# Nanobody design against glutamine cyclotransferase

The target was glutamine cyclotransferase from Pseudomonadota, possibly a single domain of it.

Target sequence: MTTDAGTAFDGEHLWQIAEDRINQIRLLDGNIVRSIPAPGHGGDSGLAWAEGFLWVGQHLGKVIQQVDPSDGSVLNTIQSTPS

Starting nanobody, numbered sequentially like the target: QVQLQESGGGLVQAGGSLRLSCAASGYTSSIILTGWYRQAPGKEREFVAAITRDGYTGYADSVKGRFTISRDNAKNTVYLQMNSLKPEDTAVYYCAAFDSSSLGWKYWGQGTQVTVSS

Structure prediction before any mutation:
């Protein structure tokens, strides 16, 4: 689920934060097969895959955003507060 | 230095099972997947399965339900359990490590032959 340098594996493709985008990458050749806007616009700090969605961390804002992998829409924002 | 060593290949009857092992050493934080590819004579190398450091898995459609990838972090070893083997599974099986910084399967083992007879 959680990977290094803002990457996540969905079981078929790799997803990687790249500047203000999140790229879906074909494992065979490393080519980008889809690119969606990153919700933090360059301030995104972590990426995970779960339940069919991307989950994007915003370290400075202390939130995690649920992102639709098809178009980059933010579907939900969750506080990542310590408890 | 990343190094990968496969073992466990051999000759098996159709319907049988084999377990392949990939002993890994020298992984850096940028190695995010360990996986298996296979190549039959005269064909292109094809993806079989991959596993993340945290244990999340992915499989090619042709092997789903028959093959299981797993890891033992204490031994730095990744396994491919191959059940219900078919003659079409005959190939050299390669362990590989995916590097996130180069976005590629940067490190490869030497391969282990699996032959499934009918």

Nothing was tested at the bench: all structures and effects on binding are model predictions.

## Y59->W

The first candidate enlarged the binder's Y59, a CDR2 residue that only grazed target G11. Basically, the replacement pushed predicted binding sharply downward, and it was dropped. The model could not place the binder reliably. So slight a contact does not explain this, although the larger ring may have disturbed the binder itself.

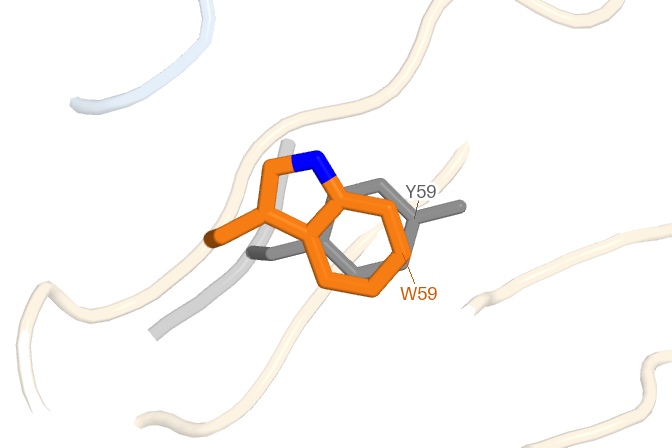
Y59->W, with the old side chain gray and the new one orange; target residues, blue in close-ups, are too distant to appear. Only one of the repeated predictions is pictured each time, with dashes for its possible hydrogen bonds; the text counts only contacts that most of the models share.

## F98->Y

In CDR3, the binder's F98 rested against target L14 and L27. The F98->Y variant showed much poorer predicted binding and was discarded. No dependable complex emerged. Tyrosine adds only a hydroxyl, which was probably costly to bury against two leucines that offer no side-chain hydrogen bond.

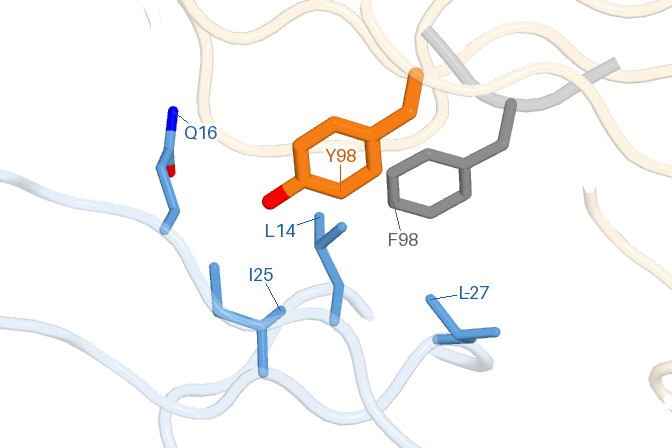
F98->Y beside target L14, Q16, I25 and L27.

## F98->R and D99->E

This candidate changed the same leucine-facing F98 along with its neighbor D99, which had no consistent target contact. Against the working design, its predicted binding was judged far worse, and neither replacement was kept. Its placement was uncertain. A charged arginine on the leucine patch is the likelier cause, but the two effects were not separated.

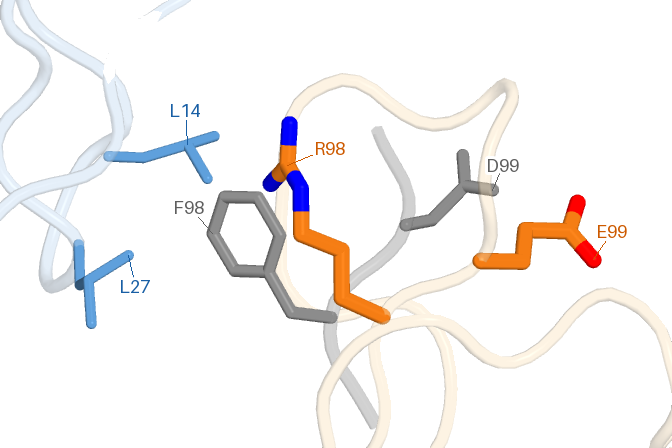
F98->R and D99->E overlaid on the working design's pose, near target L14 and L27.

## G58->D and L103->I

The binder's G58 in CDR2 brushed target F9 and G11, while L103 in CDR3 lay against target I25. For this pair, the predicted affinity declined steeply, so both were dropped. The model found no convincing arrangement. Aspartate may have crowded a close approach, or the branching of isoleucine may have fitted I25 poorly.

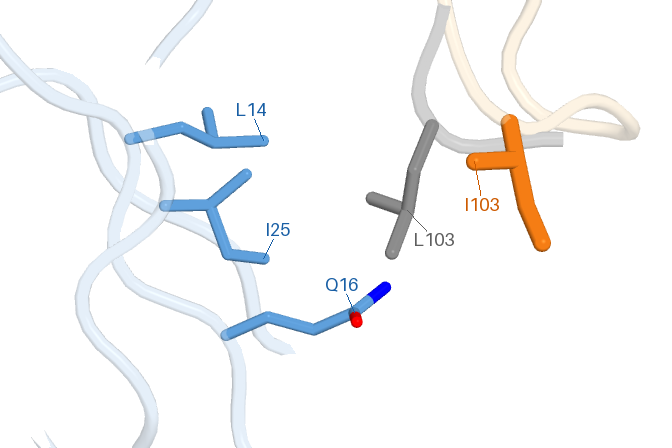
L103->I overlaid on the working design's pose, near target L14, Q16 and I25.

## T52->A

The binder's T52 in CDR2 sat against the ring of target F9. The predicted binding outlook for T52->A was positive, and this candidate became the working design. A52 still touched F9, and the binder's Y56 gained contact with target G11. A smaller side chain without a hydroxyl may have let CDR2 settle more closely around the ring.

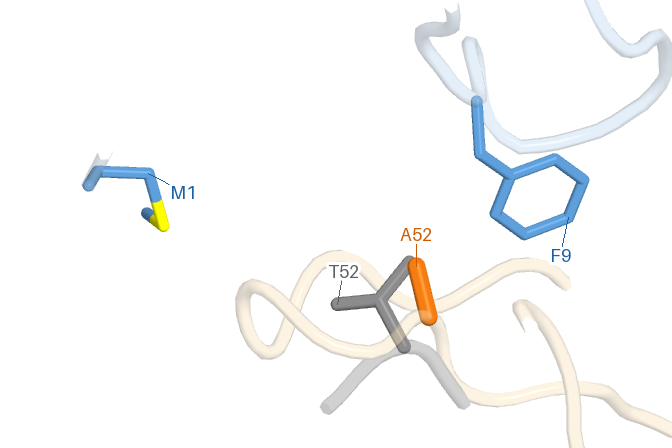
T52->A with target M1 and F9.

## L33->F

In CDR1, the binder's L33 bridged target F9 and L27. Basically, phenylalanine drove predicted binding far down, and leucine stayed. The candidate had no trustworthy docking position. Both residues are hydrophobic, so the trouble was probably the size and flat shape of the ring.

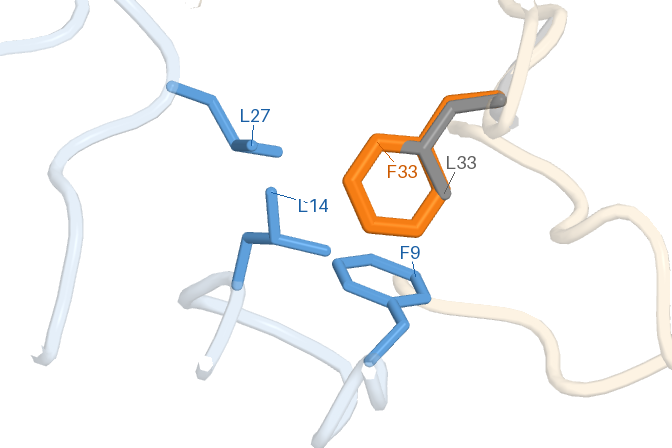
L33->F overlaid on the working design's pose, with target F9, L14 and L27.

## I32->Y

The neighboring CDR1 residue, I32, touched target T7 and L14. The I32->Y variant showed essentially unchanged predicted binding and was not adopted. Y32 contacted target T7, A8, F9 and L14 and hydrogen-bonded to the backbone of T7 and F9. The backbone of binder S100 also gained a hydrogen bond to target Q16. These additions brought no clear benefit, perhaps because they replaced bonds that the same groups could make with water.

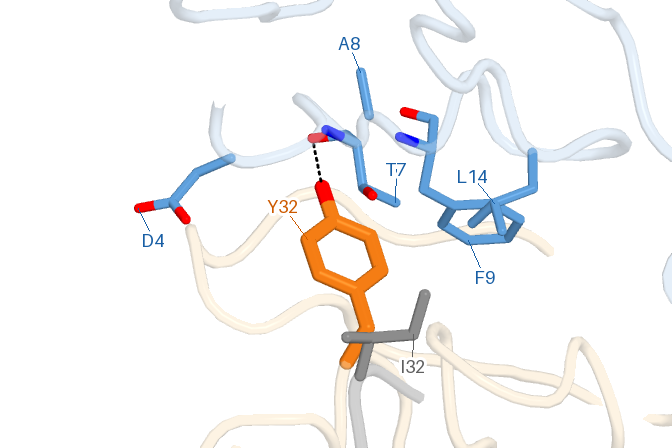
I32->Y among target D4, T7, A8, F9 and L14.

## R53->G

The binder's R53 in CDR2 made only glancing contact with target T3. Compared with the working design, the R53->G candidate was judged better in predicted binding, and the replacement was carried forward. G53 had no lasting target contact, so the contacts do not explain the gain. Glycine may have eased the turn of the loop or removed a long side chain that contributed little.

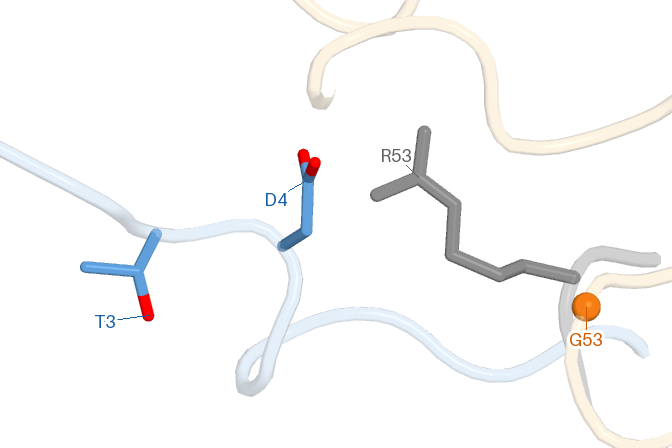
R53->G near target T3 and D4.

## G58->I

This candidate changed only the binder's G58, which lightly touched target F9 and G11. For G58->I, the predicted affinity fell heavily, and glycine was retained. No reliable binding geometry was found. With the earlier aspartate candidate, this suggested a shortage of room for either a charged or a hydrophobic side chain, or a backbone that needed glycine.

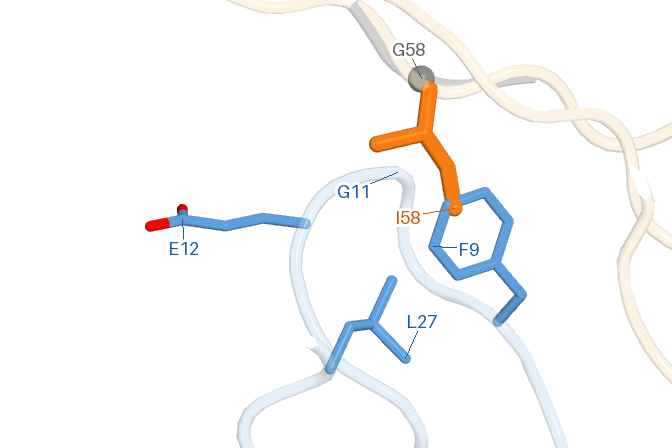
G58->I overlaid on the working design's pose, near target F9, G11, E12 and L27.

## Y59->F

This replacement removed the hydroxyl from the binder's Y59, still in marginal contact with target G11. The predicted binding outlook was neutral, and the working design stood. F59 grazed G11 just as tyrosine had, so the hydroxyl appeared dispensable.

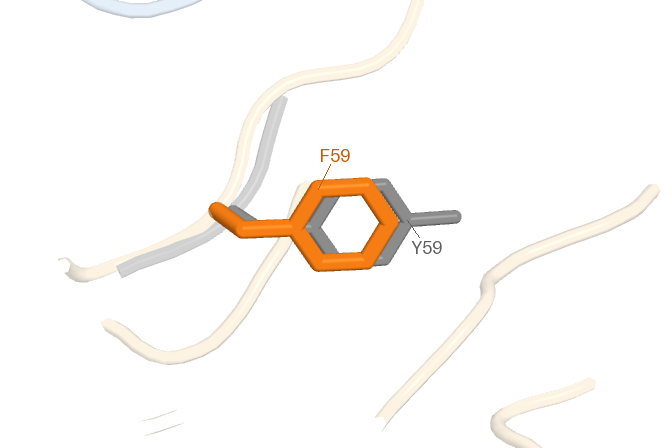
Y59->F, with no target residue near enough to draw.

## T57->E and L103->S

The binder's T57 in CDR2 skimmed target F9 and G11. L103 at this stage made only light contacts with target L14, Q16, I25, D29 and G30. Basically, the pair sent predicted binding steeply downward and was rejected. The model could not settle on a complex. Glutamate may have been repelled by the acidic loop around target D10 and E12, or serine may have left hydrophobic surface uncovered; neither was tried alone.

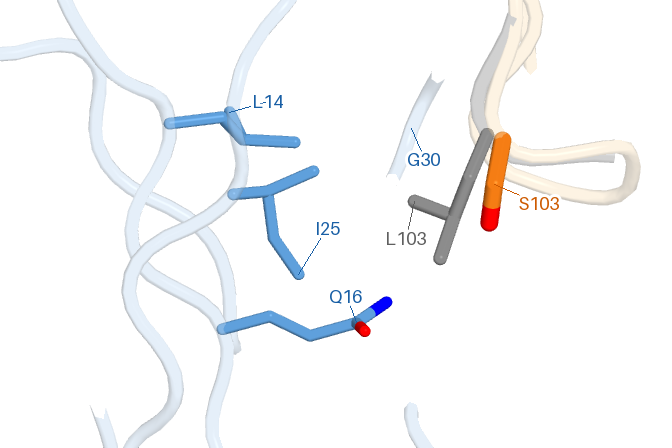
L103->S overlaid on the working design's pose, with target L14, Q16, I25 and G30.

## I32->V and G104->S

The binder's I32 now touched target D4, T7 and L14, whereas G104 in CDR3 had no regular contact. The double variant showed better predicted binding and became the working design. V32 kept only the L14 contact, S104 formed no persistent one, and the backbone of binder S100 gained a hydrogen bond to target Q16. That bond had also appeared with I32->Y without a clear gain, so it may not be the explanation. Valine may have fitted more easily, or serine may have steadied CDR3, but the credit cannot be divided.

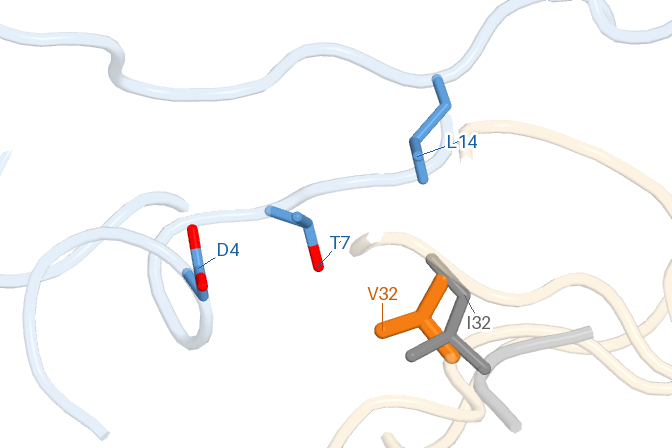
I32->V with target D4, T7 and L14.

## L33->S

This candidate put a small polar residue at binder position 33, where leucine spanned target F9 and L27. Its predicted binding was judged far worse than that of the working design, and it was set aside. The binder could not be positioned with any certainty. Serine probably left a hydrophobic gap. Together with L33->F, this pointed to a need for both nonpolar character and the right size.

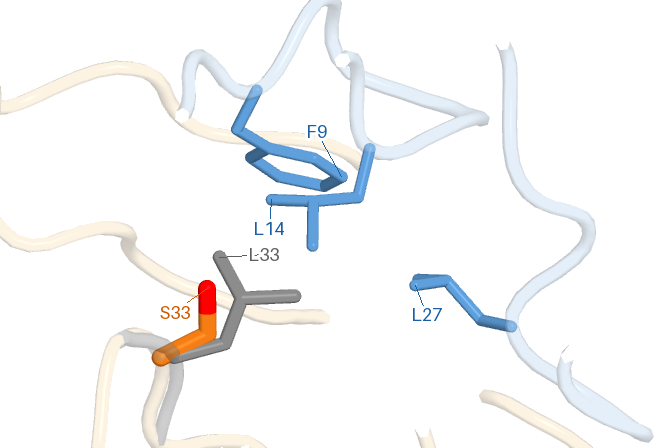
L33->S overlaid on the working design's pose, with target F9, L14 and L27.

## G58->R

Here a long, positively charged side chain replaced the binder's G58, beside target F9 and G11. For G58->R, the predicted affinity declined greatly, and glycine stayed. R58 contacted target F9, G11 and E12, forming both a salt bridge to E12 and a hydrogen bond to its backbone. Binder F47 and L103 gained contacts with target L28 and G30, respectively, and binder N76 hydrogen-bonded to the backbone of target M1.

However, binder A50 lost target F9, and binder Y56 lost both its contact with target G11 and a hydrogen bond to target W49. The arginine apparently shifted CDR2 from its seat, consistent with the other candidates that put a side chain here.

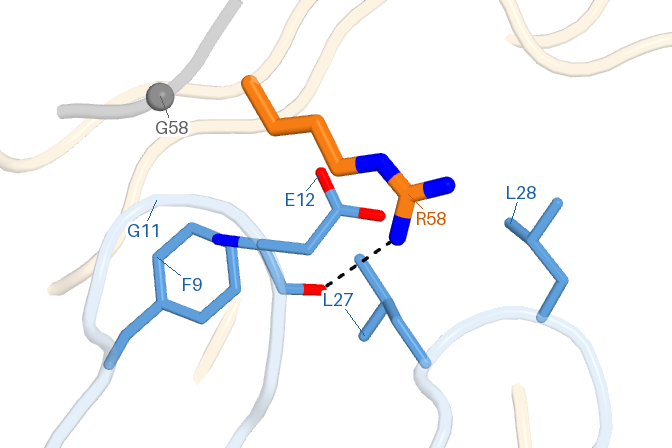
G58->R with target F9, G11, E12, L27 and L28.

## A50->R and Y56->M

In CDR2, the binder's A50 touched target F9. Y56 lay against target F9, D10, G11 and W49 and hydrogen-bonded to W49. The predicted binding outlook for this pair was strongly negative, and neither replacement was kept.

R50 reached target F9, E12 and L27 and hydrogen-bonded to the backbone of G11 and E12. M56 retained F9, D10 and G11 but lost W49 entirely, and binder W105 no longer rested on target L27. The new polar bonds probably did not repay those losses, though either replacement could have been responsible.

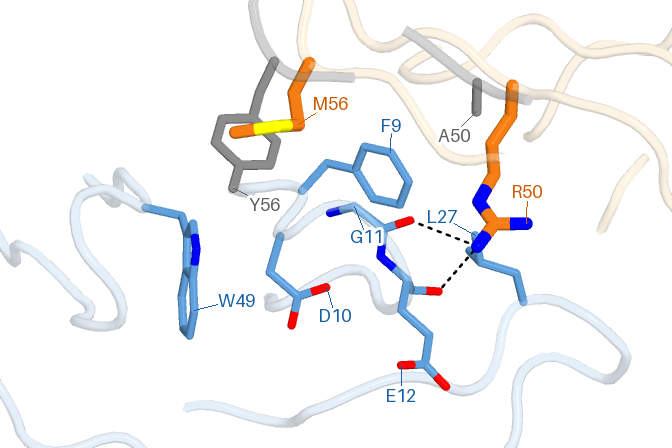
A50->R and Y56->M among target F9, D10, G11, E12, L27 and W49.

## Y59->S

This replacement removed the whole ring from the binder's Y59, at the fringe of target G11. Basically, predicted binding hardly moved, and tyrosine was kept. S59 had the same faint contact. The position apparently needed no ring, and only tryptophan, the bulkiest residue tried, was not tolerated.

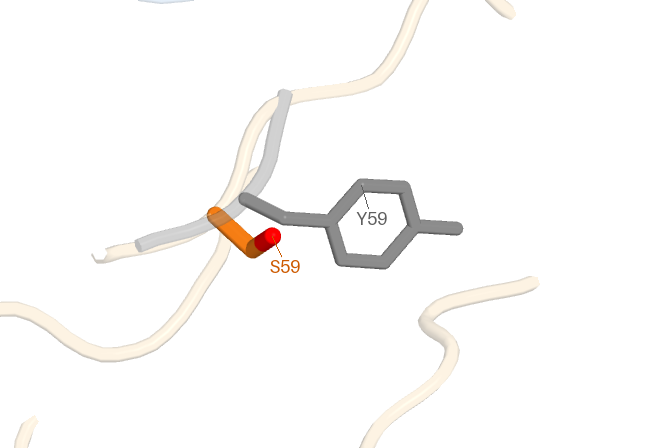
Y59->S, with no target residue within drawing distance.

## The final design and what the target favors

The best design carried I32->V, T52->A, R53->G and G104->S. Its predicted binding was far better than that of the starting nanobody, and its interface was modelled with confidence.

Final sequence: QVQLQESGGGLVQAGGSLRLSCAASGYTSSIVLTGWYRQAPGKEREFVAAIAGDGYTGYADSVKGRFTISRDNAKNTVYLQMNSLKPEDTAVYYCAAFDSSSLSWKYWGQGTQVTVSS

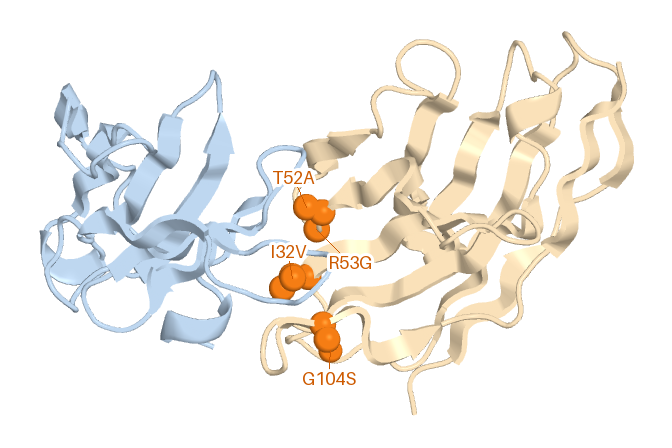
The final complex, with the target pale blue, the binder pale orange and the side chains that differ from the start as orange spheres.

The predictions favored close, mostly hydrophobic coverage of target F9, L14, I25 and L27. On the binder, that meant leucine at 33 between F9 and L27, phenylalanine at 98 against L14 and L27, and small alanines at 50 and 52 beside F9. Binder V32 covered L14 and L103 covered I25, although L103 was only ever replaced alongside another residue.

Hydrogen bonds supplemented this patch: binder Y56 to target W49, binder W105 to the backbone of target L27, and the backbone of binder S100 to target Q16. The aromatic Y56 and W105 also covered target F9 and L27, respectively. Glycine was preferred at binder positions 53 and 58, while 59 accepted tyrosine, phenylalanine or serine.

The predictions argued against polar groups at binder positions 33 and 98, a ring at 33, tryptophan at 59 and every side chain tried at 58. They also disfavored both candidates that reached target E12 with an arginine, each of which gained polar bonds while losing established contacts.